Designing a minibinder against the sulfurtransferase subunit TusD

A threonine near the end of the target chain sat at the heart of this site, offering its backbone to a binder strand while lying against a binder helix. It belonged to TusD, a sulfurtransferase complex subunit from unclassified Gammaproteobacteria.

The target sequence was: MKISVVVQGSPYSQCCASALAYTEAALESGHEISRVFFHQDGVLVANHFSSPPQDEPDIGKMWSELAEKHELELVVCITSASRRGILDEAESNRNDSKSYNLAANFIVGGLGLLMDAVLESDRAITFGG

The starting minibinder, 63 residues long, was: GKYTLTVNRYDADDIDFIEEDDEIEIEFDYEYEDELYEAILQILDFIYEYGNDEYAYDITVER

Folding the sequences together gives this model.
Amino acid sequence: MKISVVVQGSPYSQCCASALAYTEAALESGHEISRVFFHQDGVLVANHFSSPPQDEPDIGKMWSELAEKHELELVVCITSASRRGILDEAESNRNDSKSYNLAANFIVGGLGLLMDAVLESDRAITFGG
Amino acid sequence: GKYTLTVNRYDADDIDFIEEDDEIEIEFDYEYEDELYEAILQILDFIYEYGNDEYAYDITVER
Repeated sequence: MKISVVVQGSPYSQCCASALAYTEAALESGHEISRVFFHQDGVLVANHFSSPPQDEPDIGKMWSELAEKHELELVVCITSASRRGILDEAESNRNDSKSYNLAANFIVGGLGLLMDAVLESDRAITFGG
Repeated sequence: GKYTLTVNRYDADDIDFIEEDDEIEIEFDYEYEDELYEAILQILDFIYEYGNDEYAYDITVER
């Protein structure tokens, strides 16, 4: 089965962790993950400057490592990200910012990538917030 | 219409590979891709505003 995952809940909510568990389980069962799309507060997971306490899980790092292991495409919504201060190098330059904070293995993309994923997949599972 | 949009709900903590049928099924028919995209965005906004971490939602498009 070809599956897309949409994450709208922040890394501080259970729904982001649930989405990670779902995505990992689907991959381990031999399903294809077309794209994981982070929308709204979900984009906060890709803030490389986030540093949870040592005794707490680092959900952003867990997503990044899962993506590296399985060659997942992790897309953060360009509008949601910019509104929340999550920038890649290109967006940083466009905003006259001195630095950027997009975590490893995430890319910035428009809502067109979300729509393409929904149309291409057998299912698009949204963890909503 | 040319596109059928289906929205189903699942328990988020019972995520055994989405092979189970949903508890709720809603269907919409659309003729044009831009109407479909607008509907998907409205559904995502509703889920974001009124959703919680108990549920996951399957948004499926058939052509």

Every structure and every effect on binding here was computed, and none was measured. Mutations were always in the binder, and names such as T126, our threonine, refer to the target unless marked as the binder's.

At the start, the binder's third strand paired with A124 and T126. Its helix ran from a hydrophobic patch around M115 and L119 to the polar Q8, Q40 and D41, and a loop reached across to A26 and H31.

Step 1. The opening mutations were Y to E at position 37, L to F at 44 and G to P at 51. In the helix, the tyrosine had covered M115 and L119 and the leucine had met Q8 and T126, while the loop glycine grazed G129. The variant was predicted to bind far worse and could not be placed reliably. A charge facing the hydrophobic patch may have contributed.

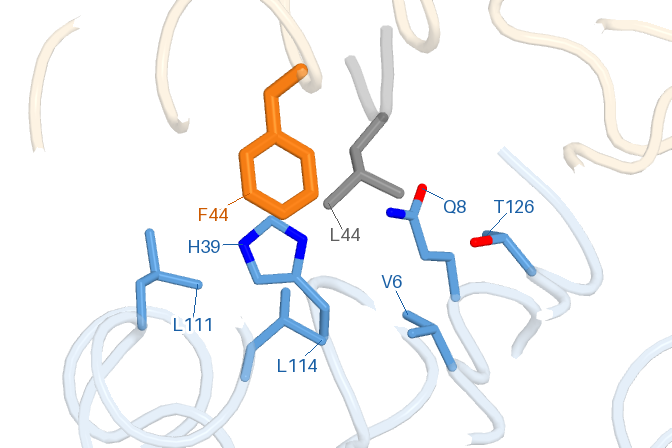
L to F at position 44 near target Q8, L114 and T126, with the old side chain gray, the new one orange and target residues blue. Dashes in these pictures mark polar contacts in a single prediction; the discussion ignores those that don't recur across predictions.

Step 2. Next came F to M at position 17, I to R at 40 and I to M at 59. The loop phenylalanine had rested on A26 and H31, the helix isoleucine on M115, and the strand isoleucine had paired with A124. Predicted affinity was far lower, with no dependable complex. Arginine plausibly suited its nonpolar surroundings poorly.

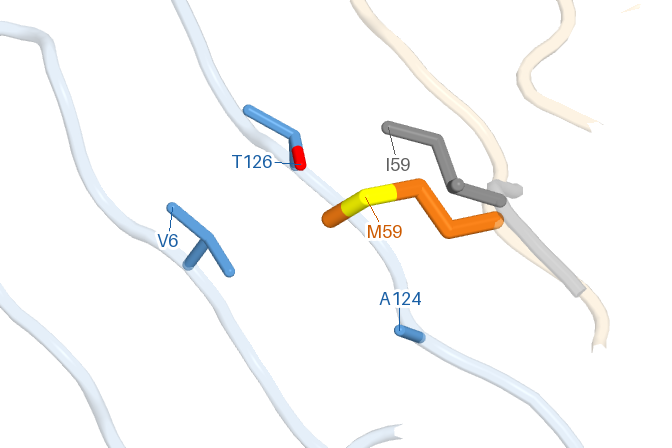
I to M at position 59, with target V6, A124 and T126.

Step 3. The third strand took A to Q at position 56, I to V at 59 and V to W at 61, where the old residues had met F127, A124 and L119 respectively. This design underperformed badly in silico, and its placement was uncertain. Perhaps the two larger side chains crowded the paired strands.

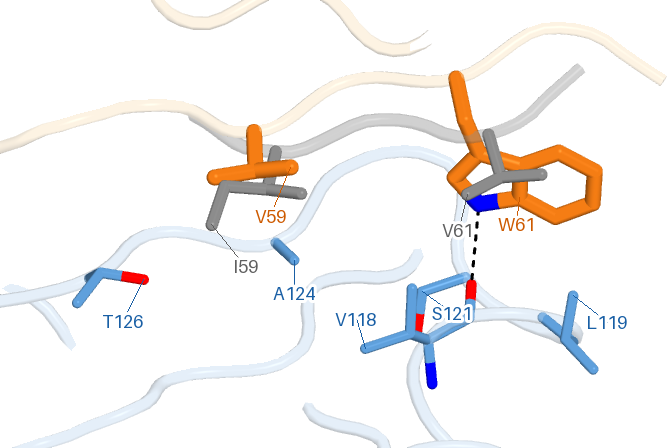
I to V at position 59 and V to W at 61, with target V118, L119 and A124.

Step 4. L to F at position 44 was combined with D to P at 53 and T to V at 60. The leucine had lain against Q8 and T126, the loop aspartate against Q14, and the strand threonine had skimmed D122 and R123. The modelled interface deteriorated. Although the ring reached V6, L114 and V118 and the valine met R123, proline gave up Q14 and binder I47 left G128, losses that may have outweighed the added packing.

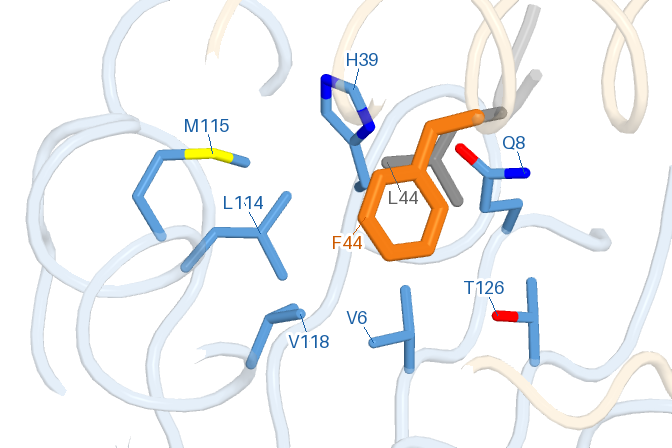
L to F at position 44, among target V6, Q8, L114, V118 and T126.

Step 5. Here the mutations were Y to I at position 10, F to Y at 17, Y to F at 48 and D to N at 53. Binder Y10, in the first strand, had brushed R123, and binder Y48, in the helix, had hydrogen-bonded to D41. Position 17 had touched A26 and H31, and 53 had touched Q14. The set was expected to reduce affinity. Removing the hydroxyl at 48 removed the D41 bond, and the new tyrosine at 17 found no lasting contact. Either could have mattered.

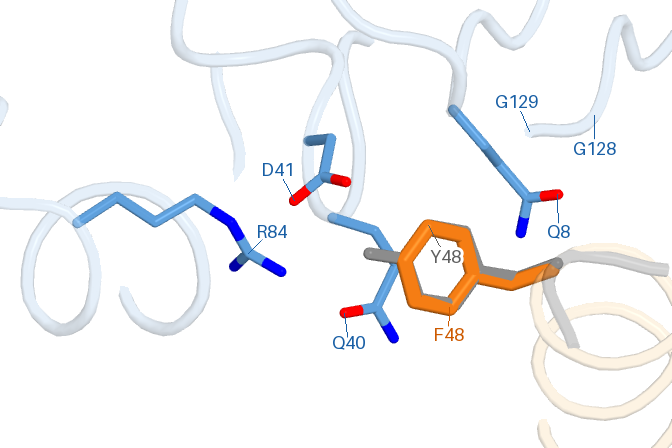
Y to F at position 48, with target Q8, Q40 and D41.

Step 6. The starting design then received F to R at position 17, E to M at 33, D to E at 53 and V to I at 61. The phenylalanine had met A26 and H31, the aspartate Q14, and the valine L119, which the helix glutamate only grazed. Predicted affinity was lower. Methionine and isoleucine both lay against L119 and the new glutamate bonded to the Q14 backbone, but arginine merely brushed R123. Losing the ring probably cost more than the rest gained.

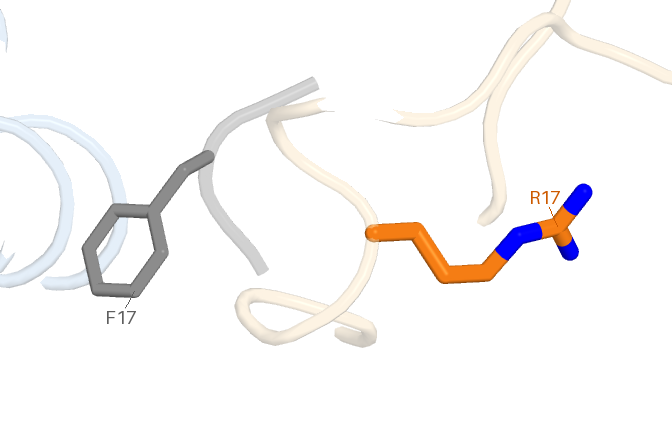
F to R at position 17, with the old binder superimposed on the new pose.

Step 7. This step made I to T at position 15, D to G at 53 and D to G at 58. The loop isoleucine had lightly touched A21 and Y22. The first aspartate had met Q14, and the second had touched I125 and formed a salt bridge with R123. The design outperformed the start in silico and became the running best, carrying all three mutations forward. Threonine settled against A25, binder Y48 gained a backbone hydrogen bond to Q8, and binder A56 reached I125. The salt bridge was gone, but the flexible glycines may have let the binder seat more comfortably.

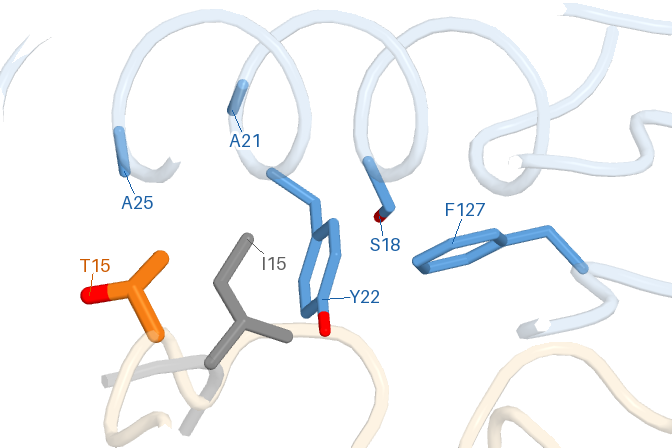
I to T at position 15, with target A21, Y22 and A25.

Step 8. On that background came E to P at position 20, L to F at 44 and G to D at 58. The loop glutamate had had no regular partner, the leucine had met Q8 and T126, and the glycine had skimmed A124 and I125. The variant was predicted to bind worse. The salt bridge returned and the ring reached V6, L114 and V118, but binder Y10, A12 and T15 lost contacts, suggesting an unfavorable shift of the loop.

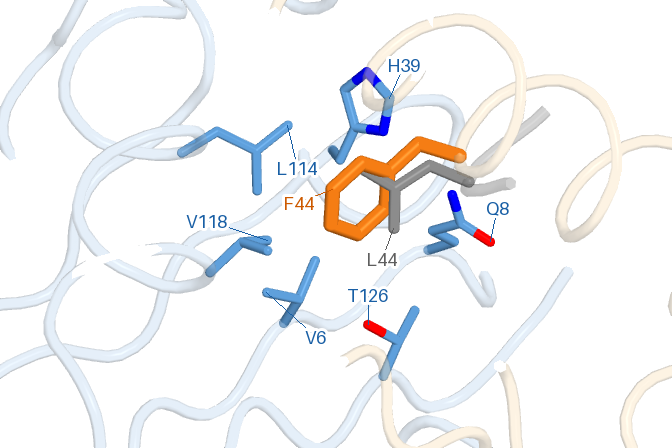
L to F at position 44, beside target V6, L114, V118 and T126.

Step 9. The mutations were D to N at position 16, F to H at 17, L to S at 44 and Y to E at 57. The loop aspartate had grazed R123, and the phenylalanine by now nestled among I3, Y22, A25, A26 and H31. The leucine had leaned on T126, with which the tyrosine's backbone paired. Predicted affinity was much lower, and no reliable arrangement emerged. Making several hydrophobic positions polar at once was a plausible cause.

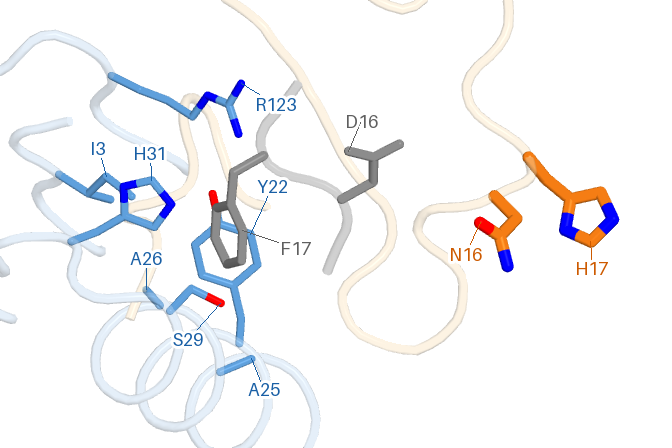
F to H at position 17 and D to N at 16, overlaid on the earlier pose, with target I3, Y22, H31 and R123.

Step 10. D to G at position 14, L to F at 36 and G to R at 51 altered peripheral residues that had only brushed Y22, L119 and G129 respectively. The result underperformed the running best in silico. The new helix ring lay on L119, but binder A12, T15 and F17 each lost a contact. Glycine may have loosened their loop.

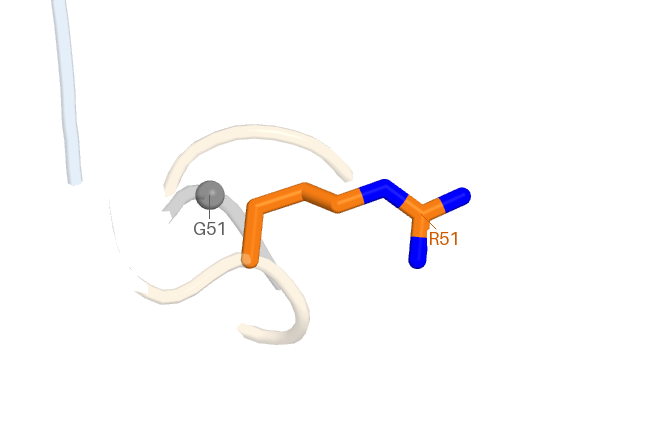
G to R at position 51, with no target residue near enough to be drawn.

Step 11. Then came Y to W at position 10, D to E at 14, L to I at 36 and L to Q at 41. The tyrosine had rested on R123, positions 14 and 36 had grazed Y22 and L119, and binder L41 had covered L111 and M115. The modelled interface deteriorated sharply. Tryptophan added I125, but glutamine hardly reached the leucine's partners, and binder F17 lost I3, A25 and A26. Dislodging that ring was a likely contributor.

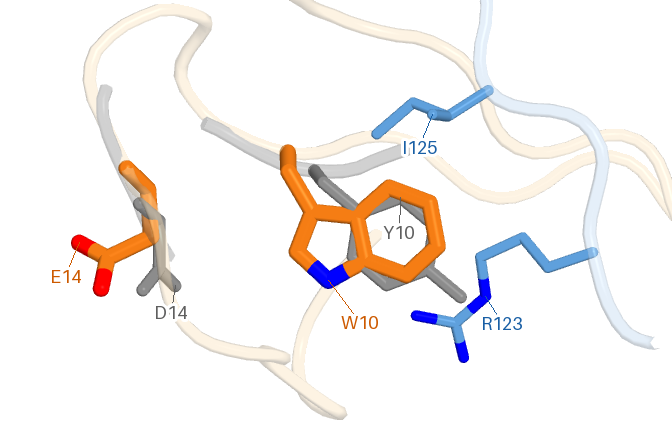
Y to W at position 10 and D to E at 14, with target R123 and I125.

Step 12. Y to W at position 10 was now joined by L to N at 44, Y to H at 57 and R to M at 63. Position 10 had touched R123, both 44 and 57 had engaged T126, and the terminal arginine had skimmed L119. These mutations were expected to reduce affinity greatly. With no trustworthy complex, contacts could not explain why.

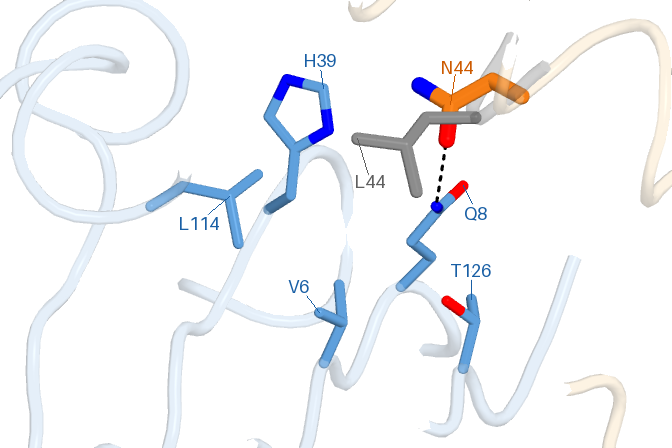
L to N at position 44, with target V6, Q8 and T126.

Step 13. The next set was L to M at position 41, L to Y at 44 and Y to S at 57. The first leucine had touched L111 and M115, the second Q8 and T126, and the tyrosine had paired with T126. The design was predicted to bind worse. Those contacts survived, and the new tyrosine added packing and a hydrogen bond to T126, while binder Y10 left R123. The contacts offered no clear explanation.

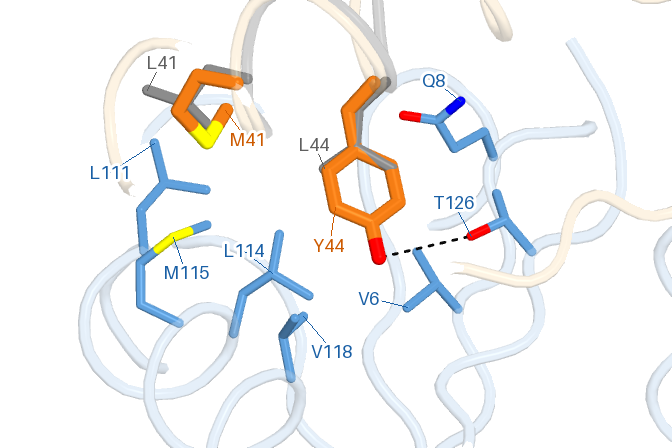
L to Y at position 44 and L to M at 41, with target L111, M115, V118 and T126.

Step 14. This variant carried F to I at position 17, G to D at 58, T to V at 60 and R to N at 63. The phenylalanine had filled its niche around A25 and A26, while the others had made glancing contacts between L119 and I125. Predicted affinity was lower. Aspartate and valine both engaged R123, but isoleucine kept only Y22, probably because a short, branched side chain could not span the niche.

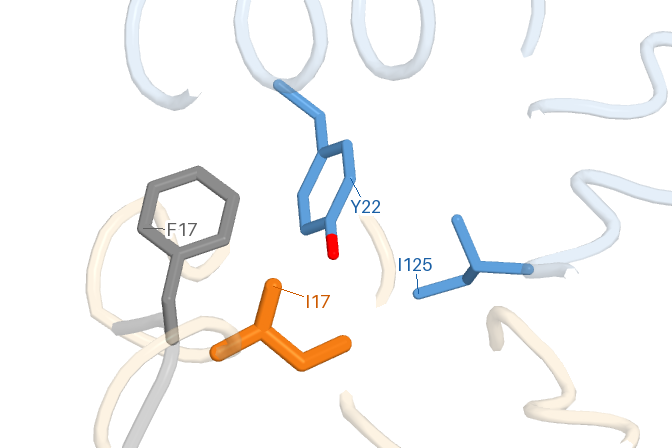
F to I at position 17, with the old binder superimposed on the new pose, near target Y22 and I125.

Step 15. The mutations were I to T at position 18, L to A at 41, L to Q at 44 and I to M at 59. Loop position 18 had lacked a regular partner, 41 had covered L111 and M115, 44 had met Q8 and T126, and 59 had paired with A124. The modelled interface improved, and all four entered the running best. Glutamine added hydrogen bonds to Q8 and T126, methionine and binder I40 reached V118, and binder T60 bonded to the D122 backbone. Alanine only grazed M115, and position 18 stayed free. Glutamine plausibly satisfied its polar neighbors while methionine supplied packing nearby, though no mutation was tested alone.

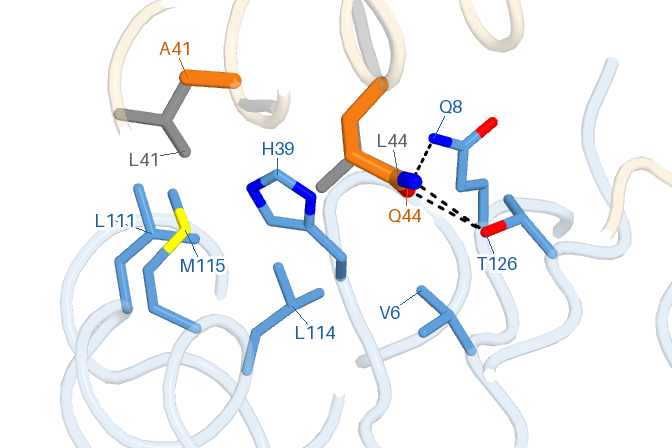
L to Q at position 44 and L to A at 41, with target Q8, L111, M115 and T126.

Step 16. That design received Y to K at position 10, F to L at 17, Y to F at 37 and Y to R at 57. Binder Y10 had hydrogen-bonded to R123, and the ring at 17 had extended its reach to M1. Position 37 had covered M115 and L119, and 57 had paired with T126. The variant underperformed heavily in silico, with no convincing placement. Lysine beside R123 and the loss of the loop's ring were both reasonable suspects.

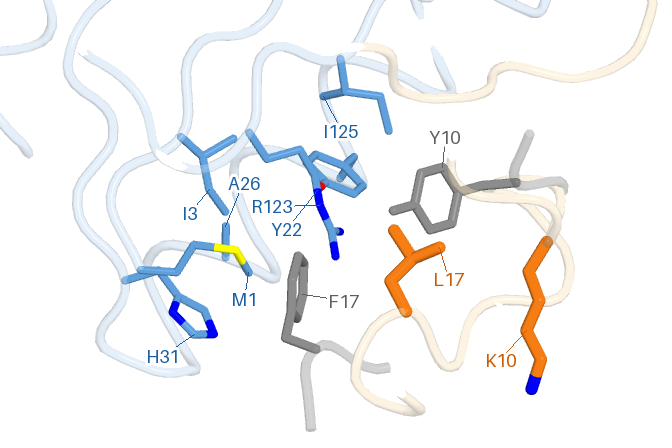
F to L at position 17 and Y to K at 10, overlaid on the earlier pose, with target I3, Y22, H31 and R123.

Step 17. A to F at position 12 came with E to D at 33, I to L at 40 and M to I at 59. The loop alanine had brushed S18 and F127, and the glutamate L119. Isoleucine had lain on M115 and shared V118 with methionine. Predicted affinity was far lower. The new ring found Q14, C15, S18 and F127, and leucine kept its predecessor's partners, but position 59 lost V118 and binder Y10 and T15 lost packing. Bulk at 12 may have displaced the loop.

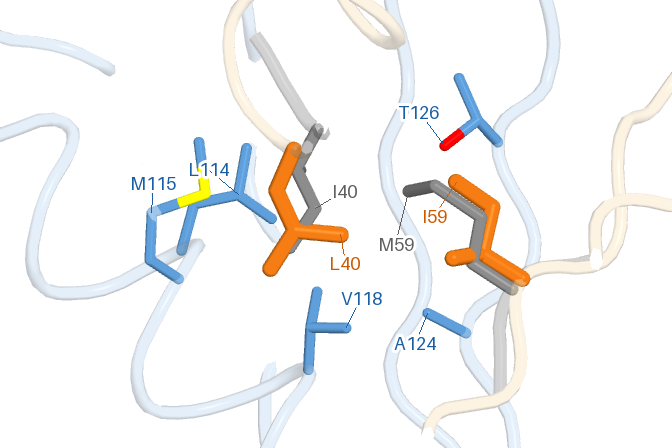
M to I at position 59 and I to L at 40, with target M115, V118 and A124.

Step 18. Here the mutations were E to K at position 33, Q to F at 44 and M to I at 59. The glutamate had skimmed L119, the glutamine had bonded to Q8 and T126, and the methionine had touched V118. The design was predicted to bind worse. The ring reached V6, L114 and V118, but glutamine's side-chain bonds vanished, as did the packing at 59 and binder T60's bond to D122. Hydrophobic contact apparently did not repay those losses.

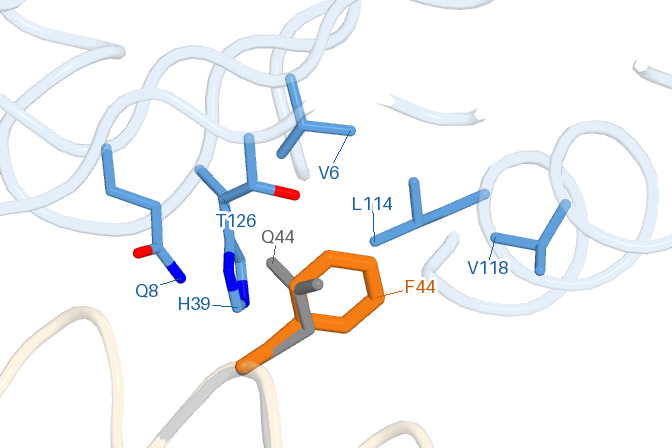
Q to F at position 44, with target V6, Q8, V118 and T126.

The overall best was the design from step 15, which also carried the mutations of step 7 and was predicted to bind far better than the start, in a confidently modelled complex.

Its sequence was: GKYTLTVNRYDADDTDFTEEDDEIEIEFDYEYEDELYEAIAQIQDFIYEYGNGEYAYGMTVER

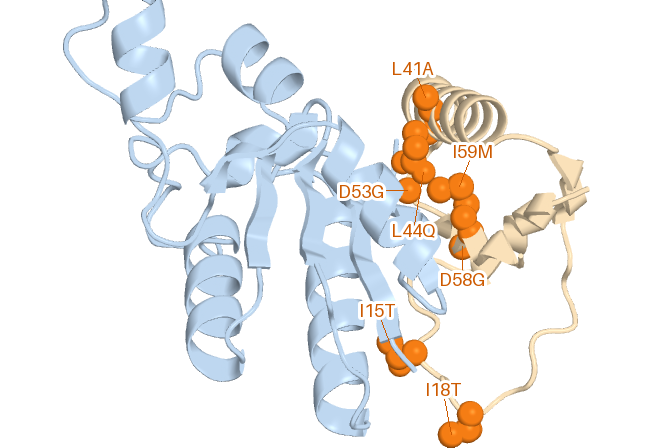
The whole final complex, with the target pale blue, the binder pale orange and side chains that differ from the start as orange spheres.

So what did this target want? Mutations always came in groups, so the lessons for single positions are inferences. The predictions favored a strand paired with T126 and A124 through binder positions 57 and 59, with glycine at 58 and methionine at 59 reaching V118. They favored hydrophobic cover for M115, V118 and L119 from binder Y37, I40 and V61. At the polar end, they favored glutamine at 44, bonding to Q8 and T126, and tyrosine at 48, bonding to D41. In the loop they favored phenylalanine at 17, supported by binder T15 on A25 and binder Y10 on R123 and I125.

The predictions went against every design that replaced the phenylalanine at 17, put an aromatic or short polar residue at 44, or placed a charge at 37 or 40. Restoring the salt bridge to R123 rescued neither design that tried it, and extra contacts were best avoided when they came at the expense of the loop's seating.